# Nanobody substitutions against a CHC2 zinc finger protein

The target is a CHC2 zinc finger domain-containing protein from Negativicutes.

Target sequence: MRDPRMEAFVQQVRAGTDILAVVQSYVSLKRKGNRYWGCCPFHSEKTASFSVVPSEGFFYCFGCHAGGDAFKFLSLIEHITPFEAILRQAEQLGIERPARKRDAQVHI

Starting nanobody, numbered sequentially like the target: DVQLVESGGGSVQAGGSLRLSCAASGRTSSIDLMAWFRQAPGKEREFVVAISWRDGDSSYADSVKGRFTISVDNAKDTVYLQMNSLKPEDTAVYYCAAAAPVGGSGDFIEYWGLGTQVTVSS

Co-folded model of the target and the binder:
Amino acid sequence: MRDPRMEAFVQQVRAGTDILAVVQSYVSLKRKGNRYWGCCPFHSEKTASFSVVPSEGFFYCFGCHAGGDAFKFLSLIEHITPFEAILRQAEQLGIERPARKRDAQVHI
Amino acid sequence: DVQLVESGGGSVQAGGSLRLSCAASGRTSSIDLMAWFRQAPGKEREFVVAISWRDGDSSYADSVKGRFTISVDNAKDTVYLQMNSLKPEDTAVYYCAAAAPVGGSGDFIEYWGLGTQVTVSS
Repeated sequence: MRDPRMEAFVQQVRAGTDILAVVQSYVSLKRKGNRYWGCCPFHSEKTASFSVVPSEGFFYCFGCHAGGDAFKFLSLIEHITPFEAILRQAEQLGIERPARKRDAQVHI
Repeated sequence: DVQLVESGGGSVQAGGSLRLSCAASGRTSSIDLMAWFRQAPGKEREFVVAISWRDGDSSYADSVKGRFTISVDNAKDTVYLQMNSLKPEDTAVYYCAAAAPVGGSGDFIEYWGLGTQVTVSS
């Protein structure tokens, strides 16, 4: 069973995270209808086999077979865990992580 | 599961045309993207084109832009590749592939056909 406060936090960060904005920080994309196409940042290629579907919240690359949500993308491009990606997005969004019990009560 | 069967390959002289088909069967509603790849003898398999299964939006490799056109017929669950102005360099086995998201996790599964031979003689 996961902590309900942590689950709510993750859902709030997910709801506030725009995969298109995240990916466009790293990849030049061209819009074609509901899908954005570009060259994959995870392997060398000359063709736009990488795509993002903002309404569905995922990316996929046929060239290297990588795919997932915004946190998976960040984990791959920044070489961090998905949870670390969530924490970084929370900071950018101004969403506070649930406080840990007693961490704030340290006195000399 | 999804099954993919390619057809329409053959031999043609340079400058000619061929039309490939890829018929999908099974859980075709799960498909997000379809693609064509090709592999010439002694070379790595290379991306040719991808198409959005539902929307028909596509992205082509530079080597085939303006010569190849991909389309989808959702009534027949079939993708077509019209290949015009063929060159000897287009000689390869052409493979159809599909990518489908799995659950809500963002994982994908790929399905591949067995391929169809295209030979372009000079």

All structures and binding outcomes here are computed predictions, not measurements.

## CDR2 and its neighbours

The binder's Ser58, in CDR2, makes a backbone hydrogen bond to target Lys32. Does Ser58 to Met damage the interface?

Yes, predicted binding suffers. The bond survives, but binder Leu33 loses target Tyr60 and binder Phe108 loses target Gly67. The longer side chain gains nothing and may shift the binder.

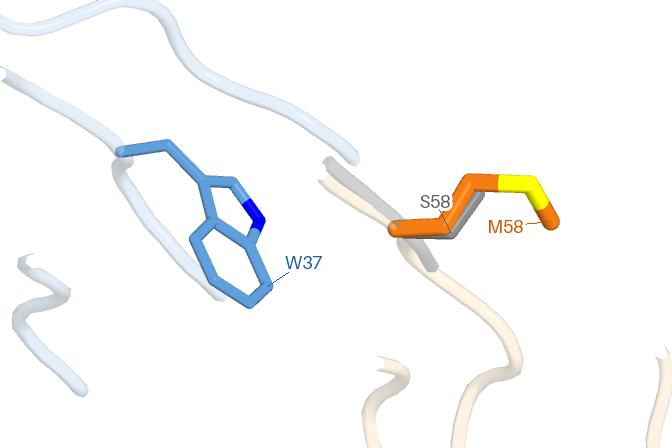
Ser58 to Met near target Trp37, with the old side chain gray, the new one orange and target residues blue. Only one of the repeated predictions is pictured each time, with dashes for its possible hydrogen bonds; some don't hold up in repeat predictions, and the text doesn't count them.

In CDR2, Asp57 rests against target Lys32, while Ser59 touches target Trp37 and Ala48 and hydrogen-bonds to the latter's backbone. Is a mutant with Asp57 to Arg and Ser59 to Asn stronger or weaker than the running best?

Weaker, as modelled. Arg57 adds target Gly33, and binder Asp55 bonds to the backbone of target Asn34. However, Asn59 keeps only its bond and the Trp37 contact, while binder Leu33 and Pro101 lose target Tyr60 and Phe58, respectively. A positive charge beside a lysine may contribute.

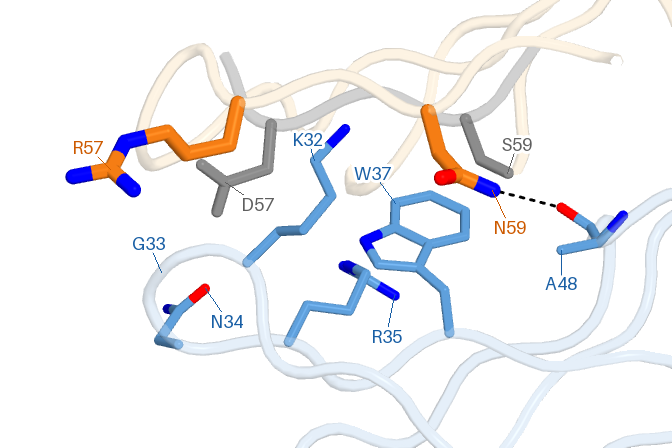
Asp57 to Arg and Ser59 to Asn, with target Lys32, Gly33, Trp37 and Ala48.

Asp55 in CDR2 grazes target Asn34, Ser58 bonds to target Lys32, and Ala97 in CDR3 brushes target Phe62. What's the verdict on Asp55 to Tyr, Ser58 to Gly and Ala97 to Arg together?

Very unfavourable, with much weaker predicted binding and no reliable pose. Arginine may crowd the space near Phe62, though any of the substitutions could be responsible.

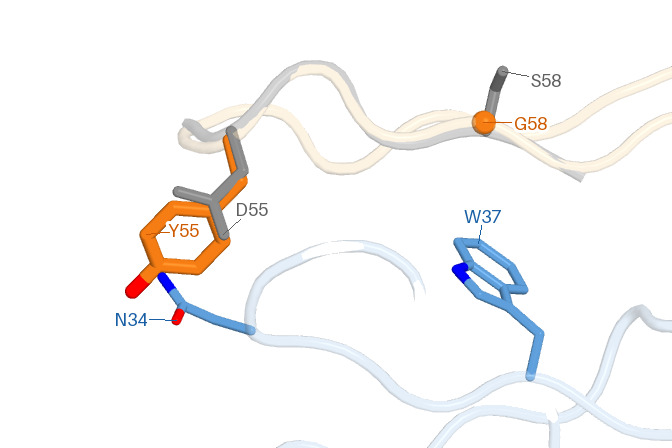
Asp55 to Tyr and Ser58 to Gly, laid onto the earlier pose, with target Asn34 and Trp37.

## Around the target's aromatic patch

Leu33 in CDR1 lies against target Arg35, Trp37, Tyr60 and Phe62, and Gly106 in CDR3 shares a backbone hydrogen bond with target Gly68. Do Leu33 to Val and Gly106 to Thr make a weaker binder?

Yes, the prediction is weaker. Val33 retains only Phe62 and Thr106 loses the bond, although binder Phe47 picks up target Ala48. Valine is probably too short to span the patch, but its effect is not isolated.

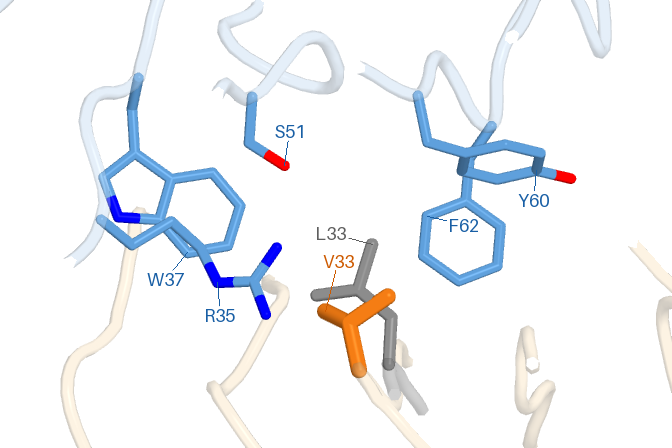
Leu33 to Val, with target Arg35, Trp37, Tyr60 and Phe62.

In CDR1, Asp32 forms a salt bridge with target Arg35 and touches target Phe58, while Ala35 meets target Phe62. Is binding up, down or flat after Asp32 to Trp and Ala35 to Val?

Sharply down in the prediction, with no convincing complex. Tryptophan cannot form the salt bridge, and valine may crowd Phe62.

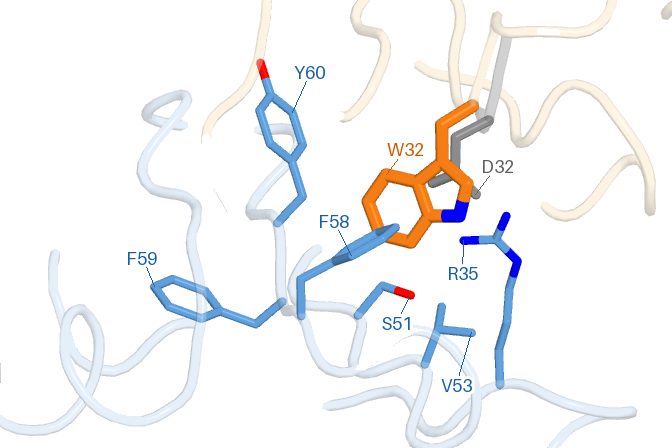
Asp32 to Trp, with target Arg35, Phe58 and Tyr60.

Ala50 in CDR2 contacts target Trp37, and Pro101 in CDR3 contacts target Phe58. Would Ala50 to Tyr with Pro101 to Asp harm the interface?

Yes, binding likely suffers badly, and the placement becomes uncertain. Tyrosine may be too large, or aspartate may be a poor partner for an aromatic ring.

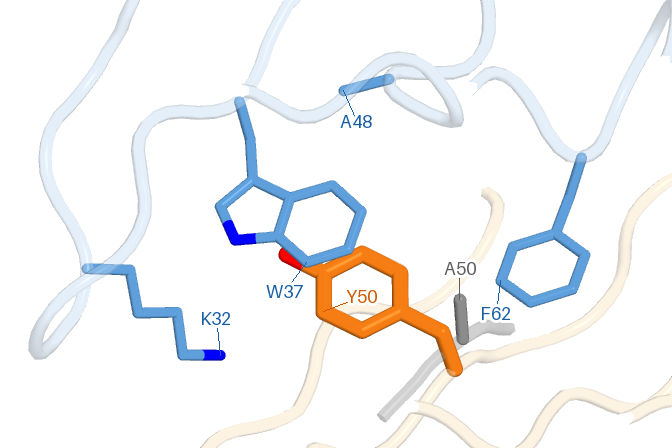
Ala50 to Tyr, with target Lys32, Trp37, Ala48 and Phe62.

In CDR3, Pro101 sits on target Phe58, while Glu110 hydrogen-bonds to target Tyr60 and His65 and also touches Phe62. Do Pro101 to Ile and Glu110 to Phe give a stronger or weaker binder than the running best?

Far weaker, as computed, with no dependable pose. Phenylalanine cannot make the glutamate's hydrogen bonds, and removing proline may loosen the loop.

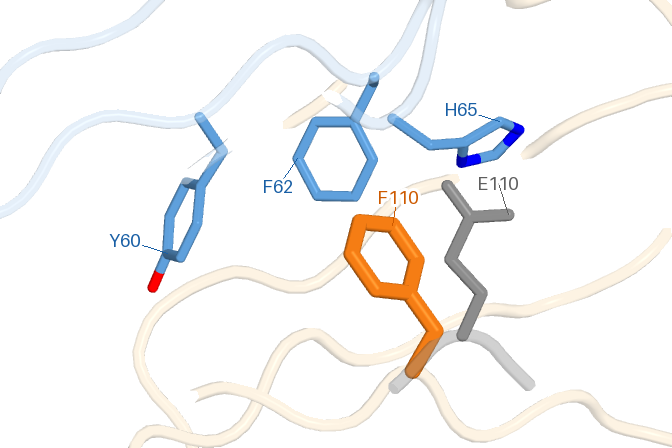
Glu110 to Phe, with target Tyr60, Phe62 and His65.

Ala35 in CDR1 presents its methyl group to target Phe62. What's the verdict on Ala35 to Trp alone?

Strongly unfavourable: predicted binding falls and no clear pose emerges. A space suited to a methyl group probably cannot hold a double ring.

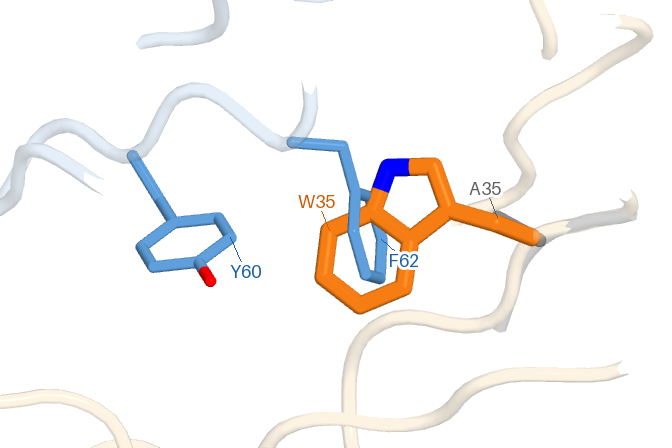
Ala35 to Trp, laid onto the earlier pose, with target Tyr60 and Phe62.

## The CDR2 turn and the central contacts

Asp55 in CDR2 only just reaches target Asn34. Does Asp55 to Glu weaken the binder?

No, it is predicted to be stronger, and this mutant becomes the running best. Glu55 hydrogen-bonds to Asn34, and binder Asp57 gains a hydrogen bond to target Trp37. The extra carbon probably brings the same acidic group within reach.

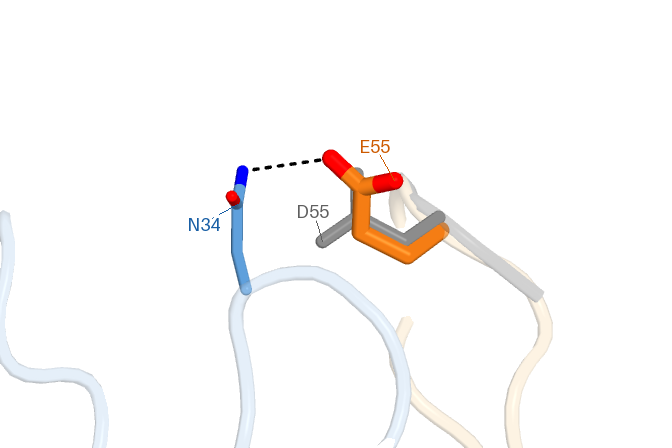
Asp55 to Glu, with target Asn34.

Ala35 in CDR1 touches target Phe62, and Asp57 in CDR2 now engages target Lys32 and Trp37. Does binding go up, down or stay flat after Ala35 to Thr and Asp57 to Gln?

Predicted binding goes far down, leaving the pose unresolved. Threonine may crowd Phe62, as suspected for valine and tryptophan, while glutamine removes a negative charge beside Lys32.

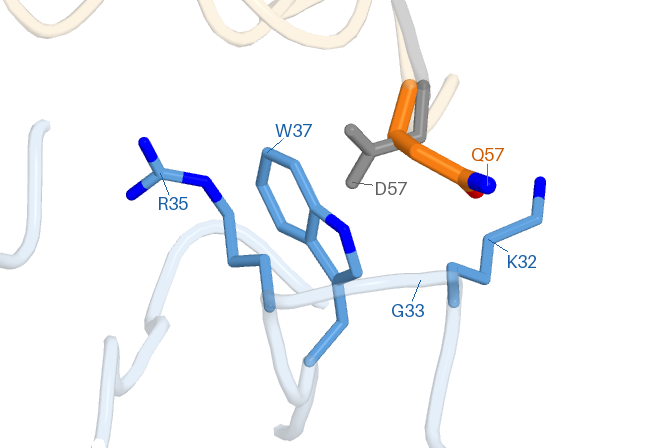
Asp57 to Gln, laid onto the earlier pose, with target Lys32, Arg35 and Trp37.

Leu33 in CDR1 spans target Arg35, Trp37, Tyr60 and Phe62, and Ala99 in CDR3 shares the last two. Is the interface damaged by Leu33 to Asp with Ala99 to Met?

Yes, binding likely suffers severely, and no trustworthy arrangement is found. Aspartate would bury a charge among aromatic rings, and methionine may overfill the alanine's space.

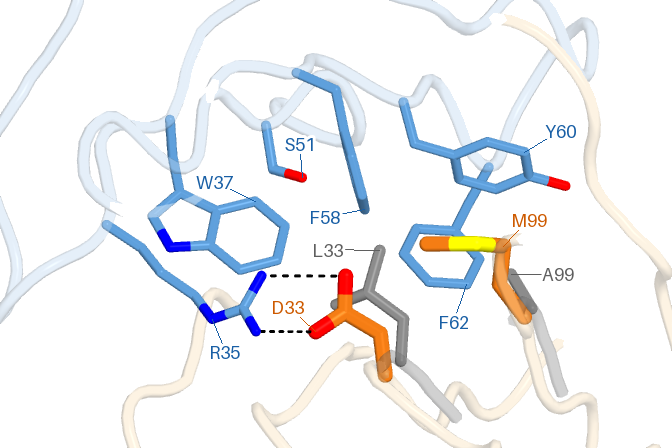
Leu33 to Asp and Ala99 to Met, with target Arg35, Trp37, Tyr60 and Phe62.

Ala99 in CDR3 sits against target Tyr60 and Phe62. Is the Ala99 to Arg mutant stronger or weaker than the running best?

It is expected to be much weaker, with no credible docking. This suggests a tight, nonpolar site that rejects long side chains.

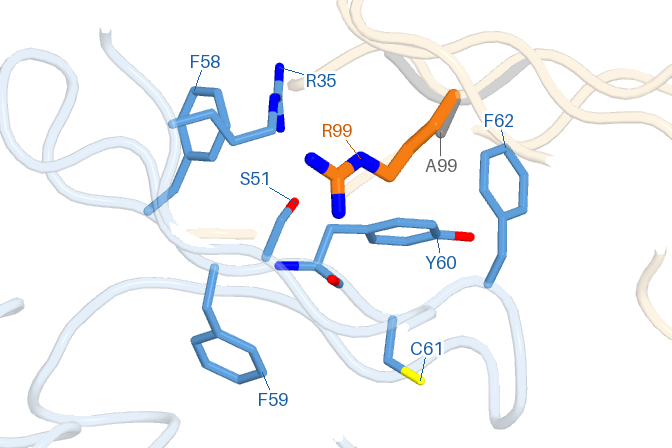
Ala99 to Arg, laid onto the earlier pose, with target Phe58, Tyr60 and Phe62.

Asp57 in CDR2 leans on target Lys32 and hydrogen-bonds to target Trp37. What's the verdict on Asp57 to Glu?

Unfavourable, with weaker modelled binding. Glu57 keeps Lys32 and adds target Gly33, and binder Phe47 gains target Ala48. But the Trp37 bond disappears, as does one between binder Ser52 and target Arg35. With charge unchanged, length seems to matter, and arginine and glutamine are also longer than aspartate.

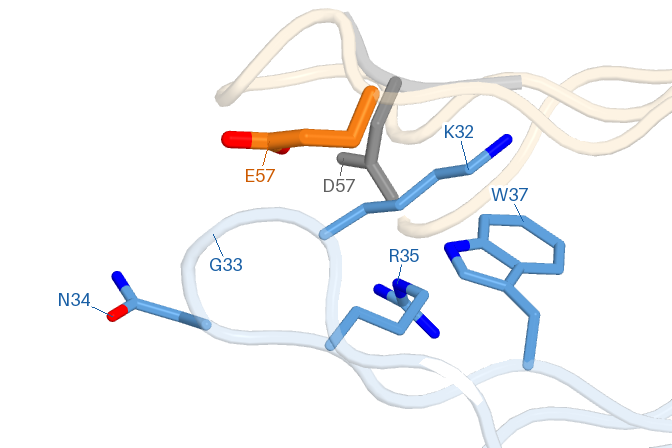
Asp57 to Glu, with target Lys32, Gly33, Arg35 and Trp37.

## CDR3 and the Trp37 side

In CDR3, Gly106 bonds to the backbone of target Gly68, and Ile109 has no lasting target contact. Do Gly106 to Lys and Ile109 to Thr make the binder weaker?

No, predicted binding is stronger, and both substitutions join the running best. Binder Ala50 gains target Phe62 and binder Ser105 gains target Phe58. Yet Lys106 loses the bond and approaches the like-charged target Arg14, while Thr109 stays out of contact. The substituted residues' own contacts do not explain the gain.

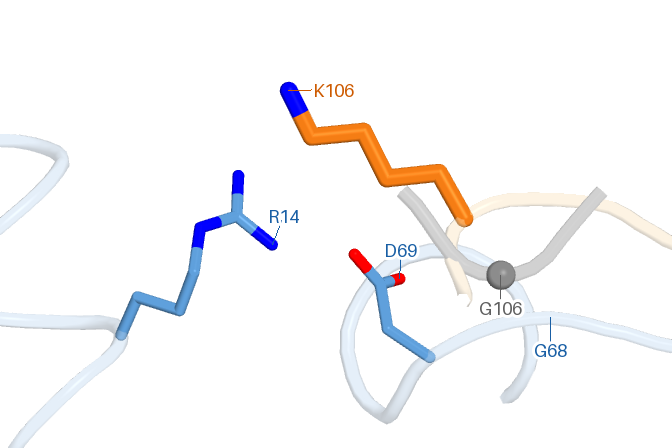
Gly106 to Lys, with target Arg14, Gly68 and Asp69.

Met34 in CDR1 skims target Phe62. Ser59 in CDR2 touches target Trp37 and bonds to the backbone of target Ala48. Ser105 in CDR3 touches target Phe58 and shares a backbone bond with target Asp69. Up, down or flat after Met34 to Val, Ser59 to Thr and Ser105 to Gly?

Up, by prediction, and all are carried forward. Val34 remains marginal, Gly105 keeps its bond but leaves Phe58, and binder Ala50 loses target Phe62. Thr59 keeps the serine's contacts and also nestles against Ala48. Its added methyl may help, though no substitution can be credited alone.

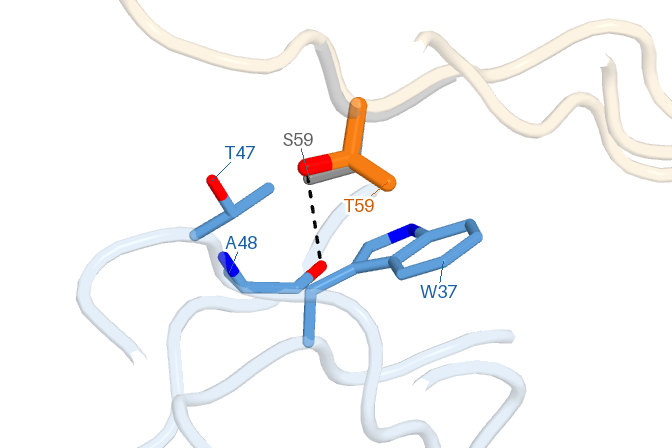
Ser59 to Thr, with target Trp37, Thr47 and Ala48.

Ala50 in CDR2 rests on target Trp37. Does Ala50 to Val hurt the interface?

No, binding likely holds about level, and the running best keeps alanine. Val50 retains Trp37, and it and binder Ala97 and Glu110 gain target Phe62, but binder Leu33 loses Trp37. These changes may cancel out.

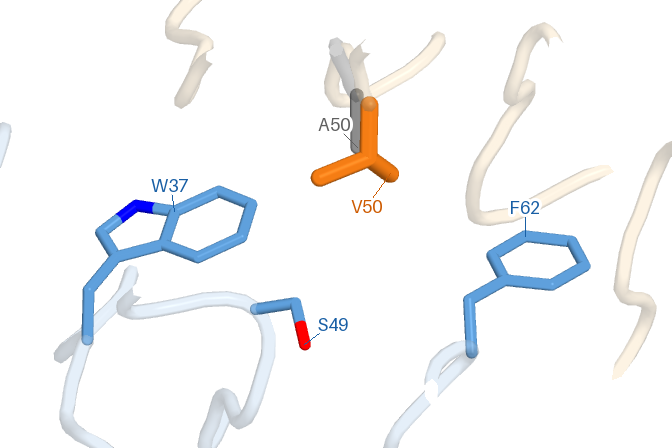
Ala50 to Val, with target Trp37, Ser49 and Phe62.

## What the target wants

The best design carries Met34 to Val, Asp55 to Glu, Ser59 to Thr, Ser105 to Gly, Gly106 to Lys and Ile109 to Thr. It is predicted to bind far better than the start, with a confidently modelled interface.

Final sequence: DVQLVESGGGSVQAGGSLRLSCAASGRTSSIDLVAWFRQAPGKEREFVVAISWREGDSTYADSVKGRFTISVDNAKDTVYLQMNSLKPEDTAVYYCAAAAPVGGGKDFTEYWGLGTQVTVSS

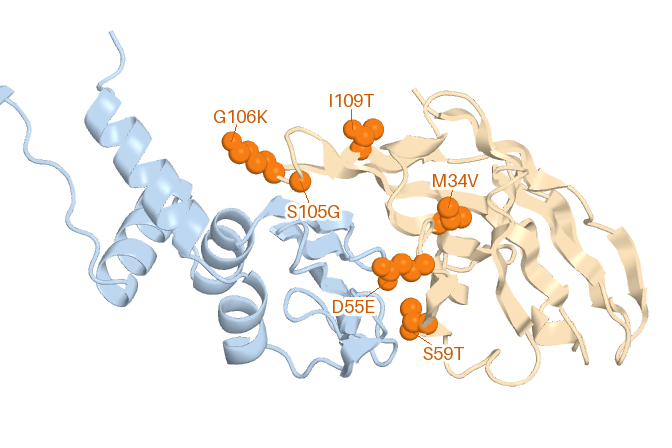
The final complex, with the target pale blue, the binder pale orange and the substituted side chains as orange spheres.

The predictions favor close nonpolar packing over the target's Trp37, Phe58, Tyr60 and Phe62. On the binder, that means leucine at 33, alanine at 35 and 99, alanine or valine at 50, and proline at 101. Binder Phe37, Phe47 and Phe108 add packing but were never varied.

Around this patch, the predictions favor well-placed polar groups: binder Asp32 for target Arg35, Glu55 for target Asn34, Asp57 for target Trp37, and Glu110 for target Tyr60 and His65. Serine suits binder position 58, and threonine or serine suits 59. The support for positions 32, 33, 59, 101 and 110 comes only from combined substitutions.

The clearest things to avoid are bulk at binder position 35, a long charged side chain at 99, and lengthening 57 or 58.